The target is argininosuccinate lyase from Methylobacterium, possibly just one domain of it.

Target sequence: MLNTALRLAALAAIFAPGLALAQSKQDFTLVNRTGYQIDEVYVGPVSSSEWGKDVMGKDAIDDGESADISFQGGGGCKWDIRVVYNDGDAAEFHNVNLCDITKVSLFWNRKAGTTRAVAE

Starting minibinder: RTVFEVPAESDAEFGEAFRLIAAARRAGLISDEEYERLKAIVYRARNAKRAANGEPPLSTPDQKQ

This is the structural model for those sequences.
């Protein structure tokens, strides 16, 4: 249940000849190096006033772990990302071009009280 | 390669409430529907406190700020 099922179909398409799995240009890996547990992740188009549903379901991203975030296709390259720690504190990154990156690594700057994200 | 640095949306008063309902959901003590309802209540309470203090609201799942 807490498995790779959230990494939909994208990996399966790589191994199935002639099957064009809906790999989205916006797909990325979120790597948690903050020292805290991340309970929720939201990814919404910059045009939306709503975040929508938490893409983690019941899963969490523990410190040192990562999660693959998959998109169904359609939509543009520019998205807002919201991560929520297990105490309700959150960080939001707006207007991120997900078509240019495959990985977002998150770090916590304890002195500044900020989340630092490295998108690459 | 791009680097962002953003301040935390933070409110220590509500941290334990969020921790409790998340833990209860993961332990199977409340359903997914109960989890969403309780979470919405805590989000609403936090923004009510902020309004009383003259502060702008923080984001909730159904309303970006």
């Amino acid at each position: 249940m807490l498995n790779t099922a959230l990494r939909l179909a994208a990996l399966a398409a790589i191994f199935a000849p002639g099957l064009a799995l809906a790999q989205s240009k916006q797909d990325f890996t979120l790597v948690n190096r903050t020292g805290y547990q991340i309970d929720e992740v939201y990814v919404g188009p910059v045009s939306s006033s709503e975040w929508g549903k938490d893409v983690m379901g019941k899963d969490a991203i523990d410190d040192g772990e990562s999660a693959d975030i998959s998109f169904q296709g359609g939509g543009g390259c520019k998205w807002d990302i919201r991560v929520v720690y297990n105490d309700g504190d959150a960080a939001e990154f707006h207007n991120v071009n997900l078509c240019d990156i495959t990985k977002v690594s998150l770090f916590w700057n304890r002195k500044a009280g900020t989340t630092r994200a490295v998108a690459e | 390669r791009t680097v962002f640095e953003v301040p935390a949306e933070s409110d220590a008063e509500f941290g334990e409430a969020f921790r409790l309902i998340a833990a209860a959901r993961r332990a199977g003590l409340i359903s997914d529907e109960e989890y969403e309802r309780l979470k919405a209540i805590v989000y609403r309470a936090r923004n009510a406190k902020r309004a009383a203090n003259g502060e702008p609201p923080l984001s909730t799942p159904d309303q970006k700020q």

Nothing here is measured in a lab: the structures are predicted, and each effect is judged by computation from the modelled interface.

The first variant is F4Y/R25N. The binder's F4, in its strand, rests against target F93, V96 and A117, while R25, in its first helix, contacts target G57 and K58. In terms of predicted binding, the pair is neither a gain nor a loss relative to the starting design, which is kept. Y4 preserves the ring's contacts and N25 only grazes target K58, suggesting that the arginine's contacts are dispensable or compensated.

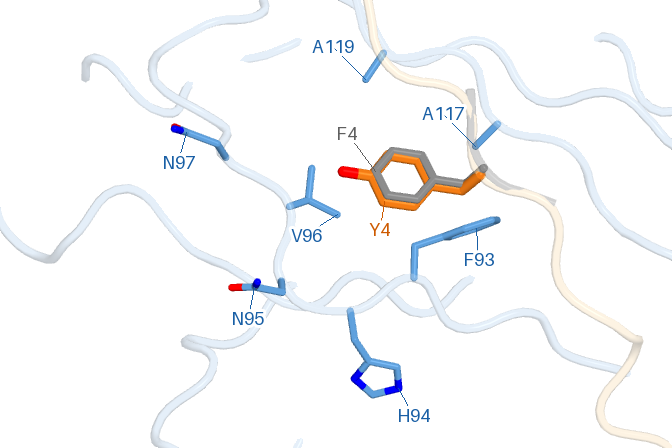
F4Y near target F93, V96 and A117, with the old side chain gray, the new one orange and target residues blue. In every panel, a dashed line is a polar contact in that particular model; the text goes by what most predictions agree on, which may be fewer bonds.

D62E/K64E alters the binder's tail. D62 only brushes target S49 and E50, but K64 lies along the target's S48–W51 loop, hydrogen-bonds to its backbone and forms a salt bridge with target D80. Here's what the pair does in the prediction: it lowers affinity sharply. No reliable bound structure emerges. A glutamate facing target D80 would plausibly turn attraction into repulsion.

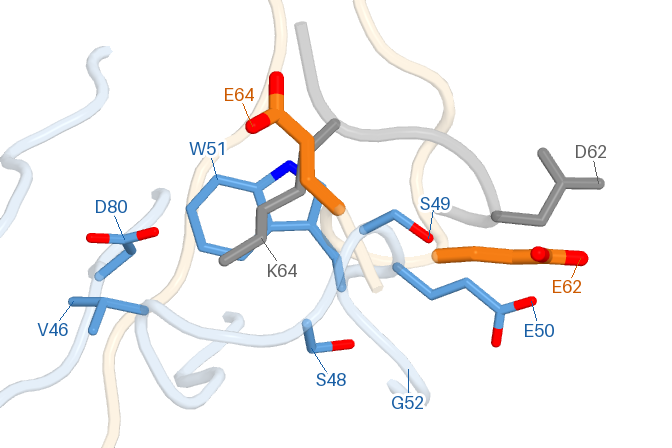
D62E/K64E laid onto the earlier pose, beside target S48–G52 and D80.

D32Q/K64T replaces the same lysine along with binder D32, which pairs with target K58 from the second helix. By the model's reckoning, this variant is a much weaker binder than the starting design. Its placement is uncertain, but two neutral side chains cannot form the original salt bridges, and threonine probably lacks the reach for target D80.

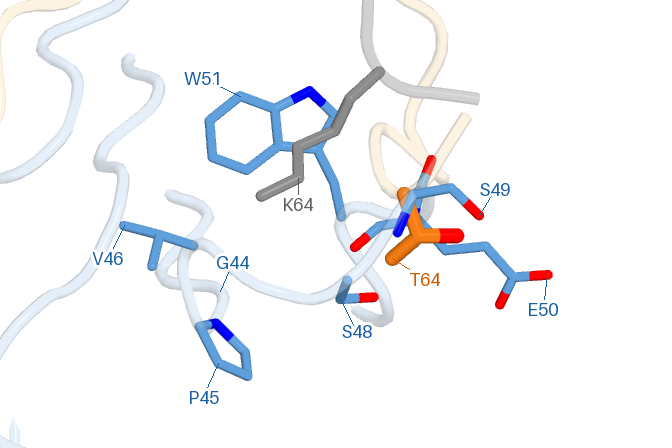
K64T laid onto the earlier pose, near target P45 and S48–W51.

Next comes P61L/Q63Y. Binder P61 sits against target Y42 and makes backbone hydrogen bonds with target W51 and G52; Q63 hardly meets target S49. As a result of these replacements, predicted affinity decreases. The model cannot place the variant with confidence. Proline restricts the backbone, so losing it may loosen the tail.

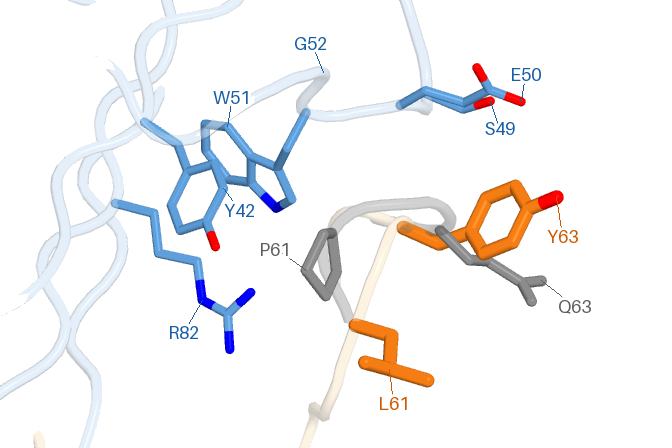
P61L/Q63Y near target Y42, S49 and W51.

R1M/Y35D/K64G touches three regions. Binder R1 contacts target V118 and pairs with E120, Y35 hydrogen-bonds to target E40, and K64 reaches target D80. The combination is predicted to render the binder far less potent at binding the target, and leaves no trustworthy complex. Glycine removes the lysine side chain entirely, while D35 would put an acid beside target E40; either could be costly.

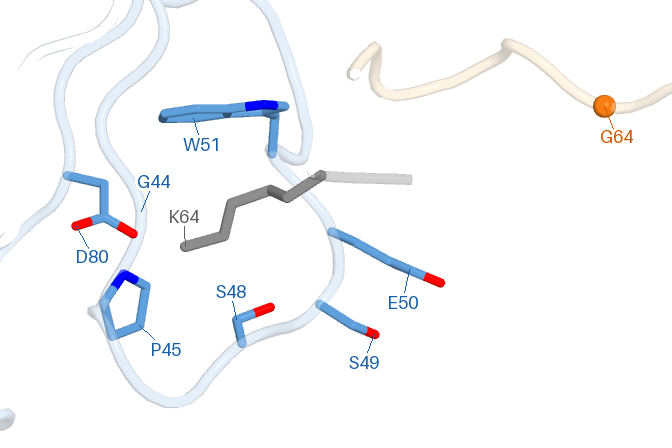
K64G laid onto the earlier pose, near target S48–W51 and D80.

In R1L/E9S/F14V, binder R1 again starts beside target V118 and E120. E9 pairs with target R82 and contacts A90, though it lies near the like-charged E92, and F14 skims target D87. In terms of predicted binding, this is a step backward from the starting design. Without a dependable structure, the cause cannot be assigned among the three replacements.

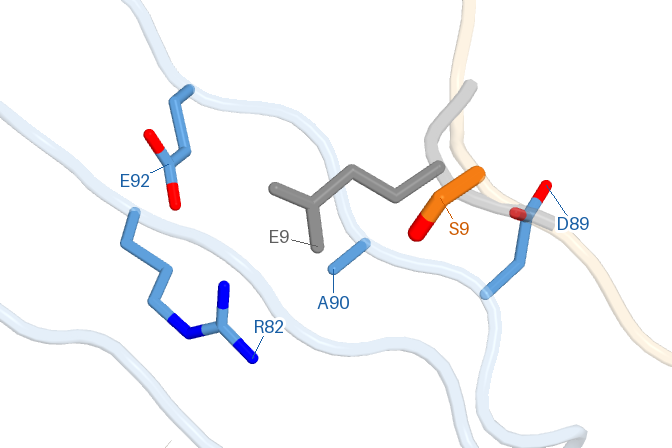
E9S near target R82, A90 and E92.

R1Q/Y35K replaces the arginine that pairs with target E120 and the tyrosine that hydrogen-bonds to target E40. Here's what this does to the modelled binder: it raises affinity, and the variant becomes the best design so far. Q1 stays against target V118, and K35 forms salt bridges with target D39 and E40. A positive charge likely suits this acidic patch, although the replacements are not tested separately. Elsewhere, binder E9 loses its bridge to target R82.

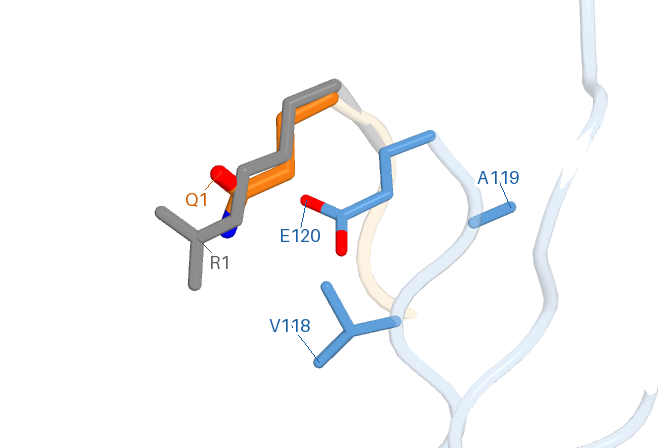
R1Q beside target V118, A119 and E120.

On that new background comes F18L/K39R. Binder F18 covers target D87 and G88, and K39 pairs with target E40 and hydrogen-bonds to Y42. By the model's reckoning, the variant is a far weaker binder than the best design so far, with no convincing bound arrangement. Both replacements keep their chemical class, so shape may matter: leucine lacks the flat ring, and arginine has a bulkier tip.

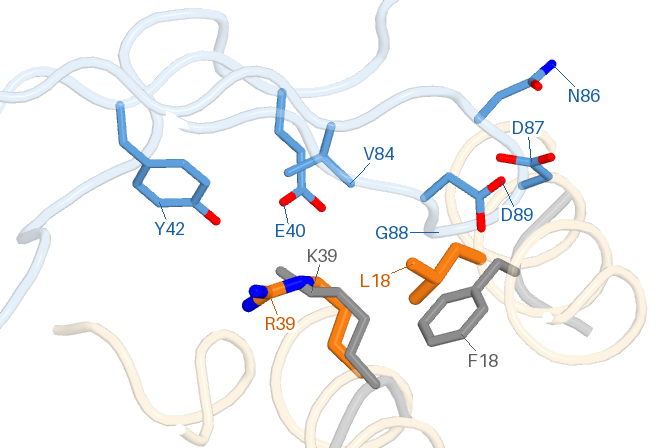
F18L/K39R laid onto the earlier pose, near target E40, Y42, D87 and G88.

E5Y/P61K changes both ends of the binder. E5 hydrogen-bonds to target N109 and T114, while P61 lies against target Y42 and W51. As a result of the pair, expected affinity decreases steeply. The model finds no secure placement. Tyrosine may fit poorly among the polar partners, and lysine may make the tail too flexible.

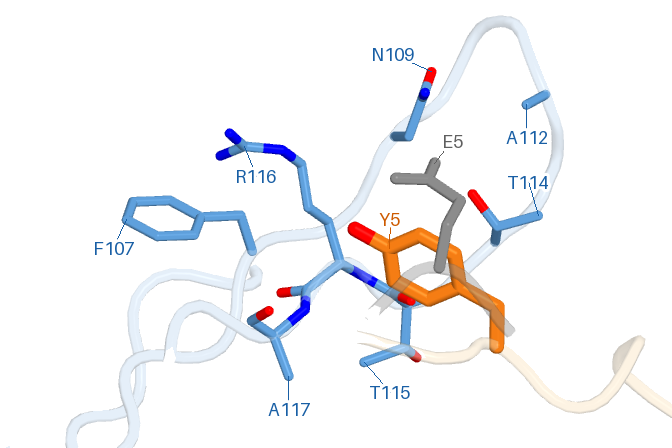
E5Y laid onto the earlier pose, near target N109, T114 and R116.

E5Q/R26Y/K64H revisits binder E5, next to target N109 and T114, and K64, next to target D80, and also replaces R26, which touches target A60. These changes are predicted to render the binder much less potent, and the complex is again unresolved. Histidine is shorter than lysine and mostly uncharged, so a lost salt bridge is one plausible cause.

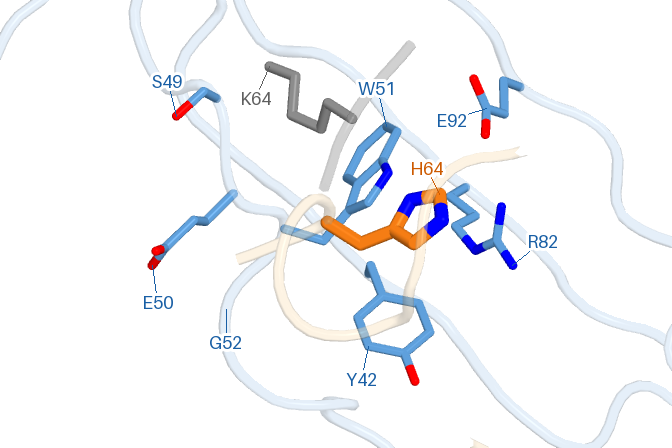
K64H laid onto the earlier pose, near target Y42 and S49–G52.

F4Y/G15N pairs the earlier replacement beside target F93 and V96 with one at binder G15, which scarcely reaches target N86 and D87. In terms of predicted binding, it is a large improvement over the best design so far, and both replacements are carried forward. Y4 keeps the old contacts, while N15 hydrogen-bonds to target D89 and the backbone of D87. Binder E9 also regains target R82. The new bonds point toward N15, as does the neutral result of F4Y/R25N, but neither replacement is isolated.

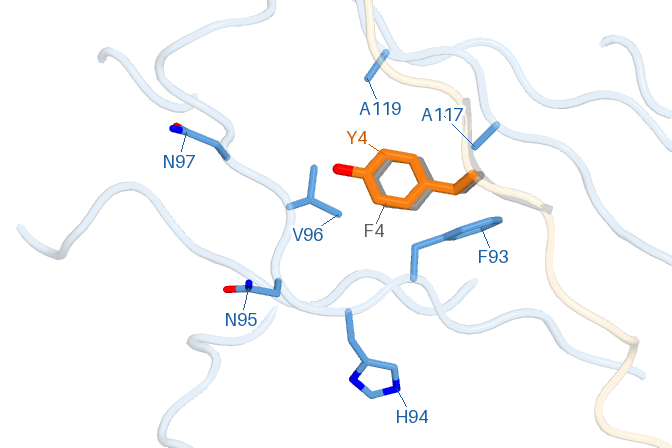
F4Y near target F93, V96, N97 and A117.

Q1R/K35Y restores two starting residues. At this stage binder Q1 touches target V118 and K35 pairs with target D39. Here's what the reversal does: it lowers predicted affinity. R1 now sits near the like-charged target R116, Y35 offers only a hydrogen bond to target E40, and binder K39 loses a bridge to target D39. The result supports keeping Q1 and K35 together, probably for their better charge match.

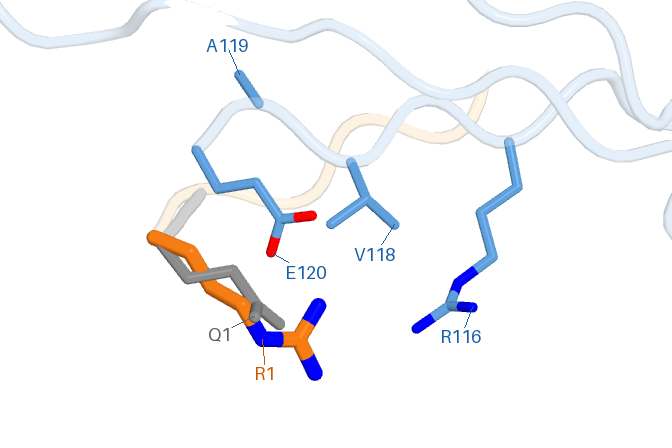
Q1R near target R116, V118 and E120.

E5D/R26A shortens two binder side chains: E5, bonded to target N109 and T114, and R26, now paired with the target's D62. By the model's reckoning, the variant is about as good a binder as the best design so far, which stays unchanged. D5 trades its hydrogen bonds for a salt bridge with target R116, and A26 makes no lasting contact. The new bridge may offset the losses.

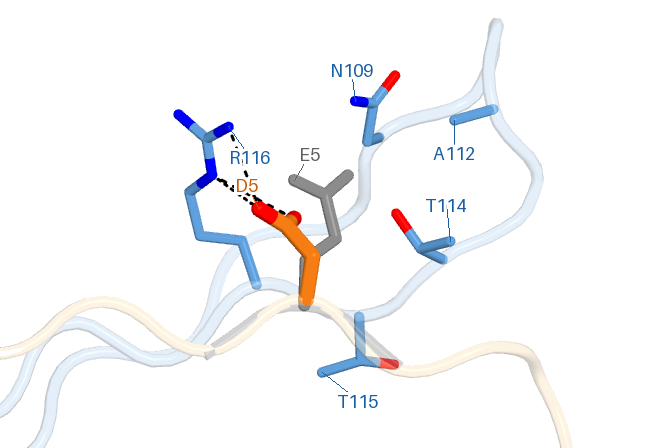
E5D near target N109, T114 and R116.

Y4F/P7L lies within the binder's strand, where Y4 contacts target F93, V96 and A117, and P7 lightly touches target A90, G113 and T114. As a result of these replacements, computed affinity drops a long way, and no reliable complex is obtained. Earlier designs accommodate F4, so suspicion falls on losing a proline that may shape the strand's end, though this pair cannot establish that.

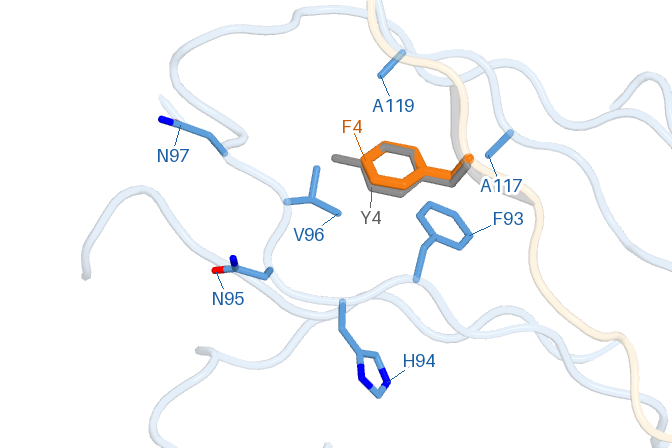
Y4F near target F93, V96 and A117.

In V6S/D62Y, binder V6 nestles against target A91 and F93 and makes a backbone bond with T115; binder D62 is only marginally near target S49 and E50. The pair renders the binder less potent in the prediction. S6 keeps those partners and adds a hydrogen bond to the backbone of target E92, while Y62 remains peripheral. Serine probably fills this nonpolar spot less well, and binder P61 also loses its bond to target G52.

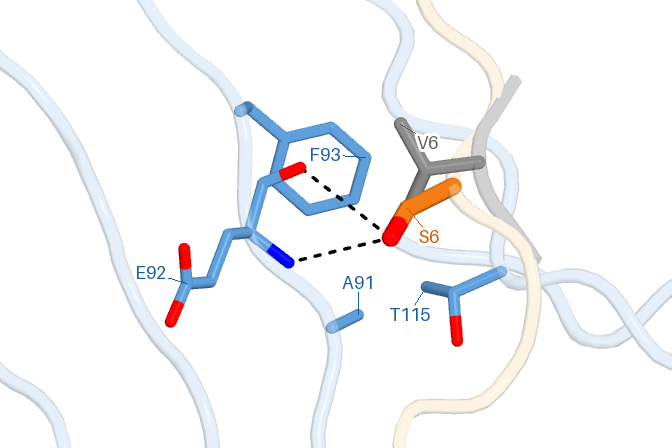
V6S among target A91, E92, F93 and T115.

V6I/N15D/D62I changes the same two binder positions plus N15, which hydrogen-bonds to target D87 and D89. In terms of predicted binding, it is a long step backward from the best design so far. There is no credible structure to inspect, but D15 would face two acidic residues without asparagine's hydrogen-bond donor. Isoleucine might also crowd position 6.

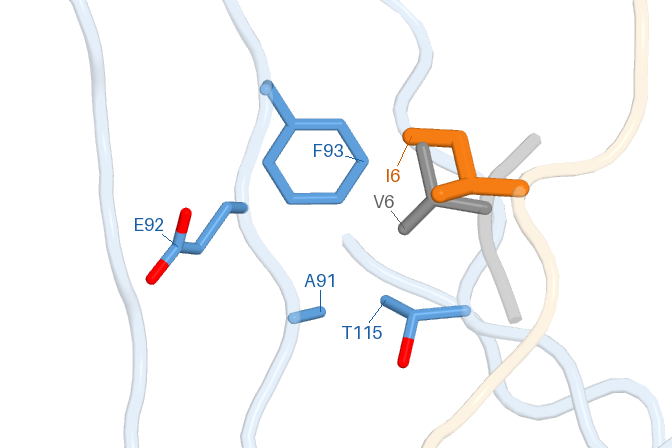
V6I laid onto the earlier pose, among target A91, F93 and T115.

A8V/E9P/S10K rewrites the loop after the binder's strand. A8 touches target W108 and bonds to the backbone of G113, E9 pairs with target R82 while lying near E92, and S10 hydrogen-bonds to target D89. Here's what the trio does: it raises predicted affinity greatly, making this the best design so far. V8 extends its contacts to target D89, A90, A91 and T114. K10 forms a salt bridge with target D89 and leans on W108. P9 makes little contact, but may stiffen the loop and relieve repulsion from target E92. The credit belongs to the set.

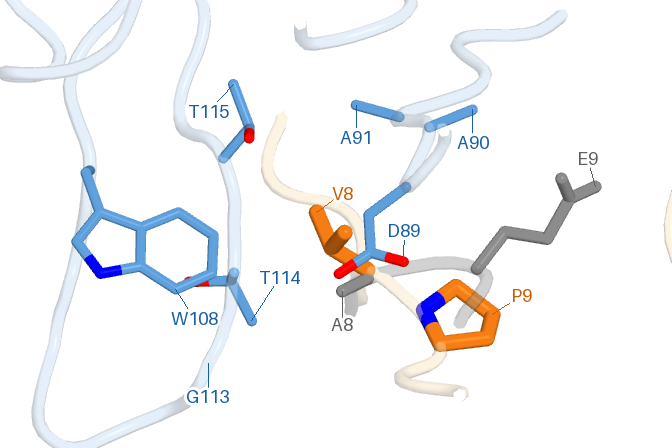
A8V/E9P near target D89, A90, A91, W108 and T114.

P7A/P61W replaces two binder prolines: P7, at the fringe of target A90, G113 and T114, and P61, against target Y42, W51 and G52. By the model's reckoning, this variant is a weaker binder than the best design so far. A7 remains peripheral, and W61 still meets target Y42 but loses the backbone bonds to W51 and G52. Proline's geometry seems more useful here than a larger ring.

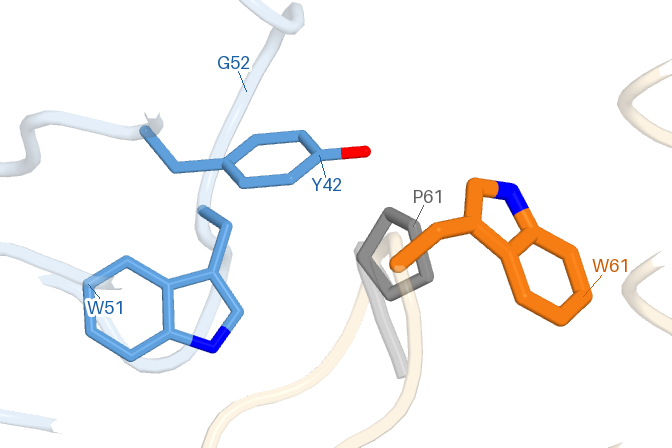
P61W beside target Y42, W51 and G52.

The best design overall carries R1Q/F4Y/A8V/E9P/S10K/G15N/Y35K. It is predicted to bind far better than the starting design, and its interface is modelled with confidence.

Final sequence: QTVYEVPVPKDAEFNEAFRLIAAARRAGLISDEEKERLKAIVYRARNAKRAANGEPPLSTPDQKQ

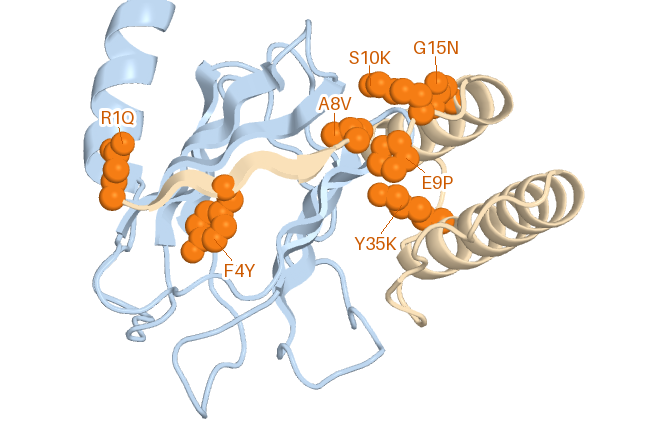
The whole final complex, with the target pale blue, the binder pale orange and side chains that differ from the start as orange spheres.

For this target, the predictions favor a binder strand paired with the target's G113–A119 backbone, with an aromatic ring at position 4 and valines at 6 and 8 against target F93, V96, A91 and W108. Position 5 accommodates either acidic residue, and glutamine at 1 and proline at 9 belong to the favored combinations.

The target's acidic patches appear to want positive charges and hydrogen-bond donors: binder K10 and N15 at target D87 and D89, K35 and K39 at target D39 and E40, and K64 at target D80. Every variant replacing K64 fares far worse in the predictions, and every one replacing P7 or P61 loses ground, so these are best retained, along with F18. The predictions argue against acids at 15, 35 or 64 and against serine at 6. Because replacements always come in groups, each single-position preference remains an inference.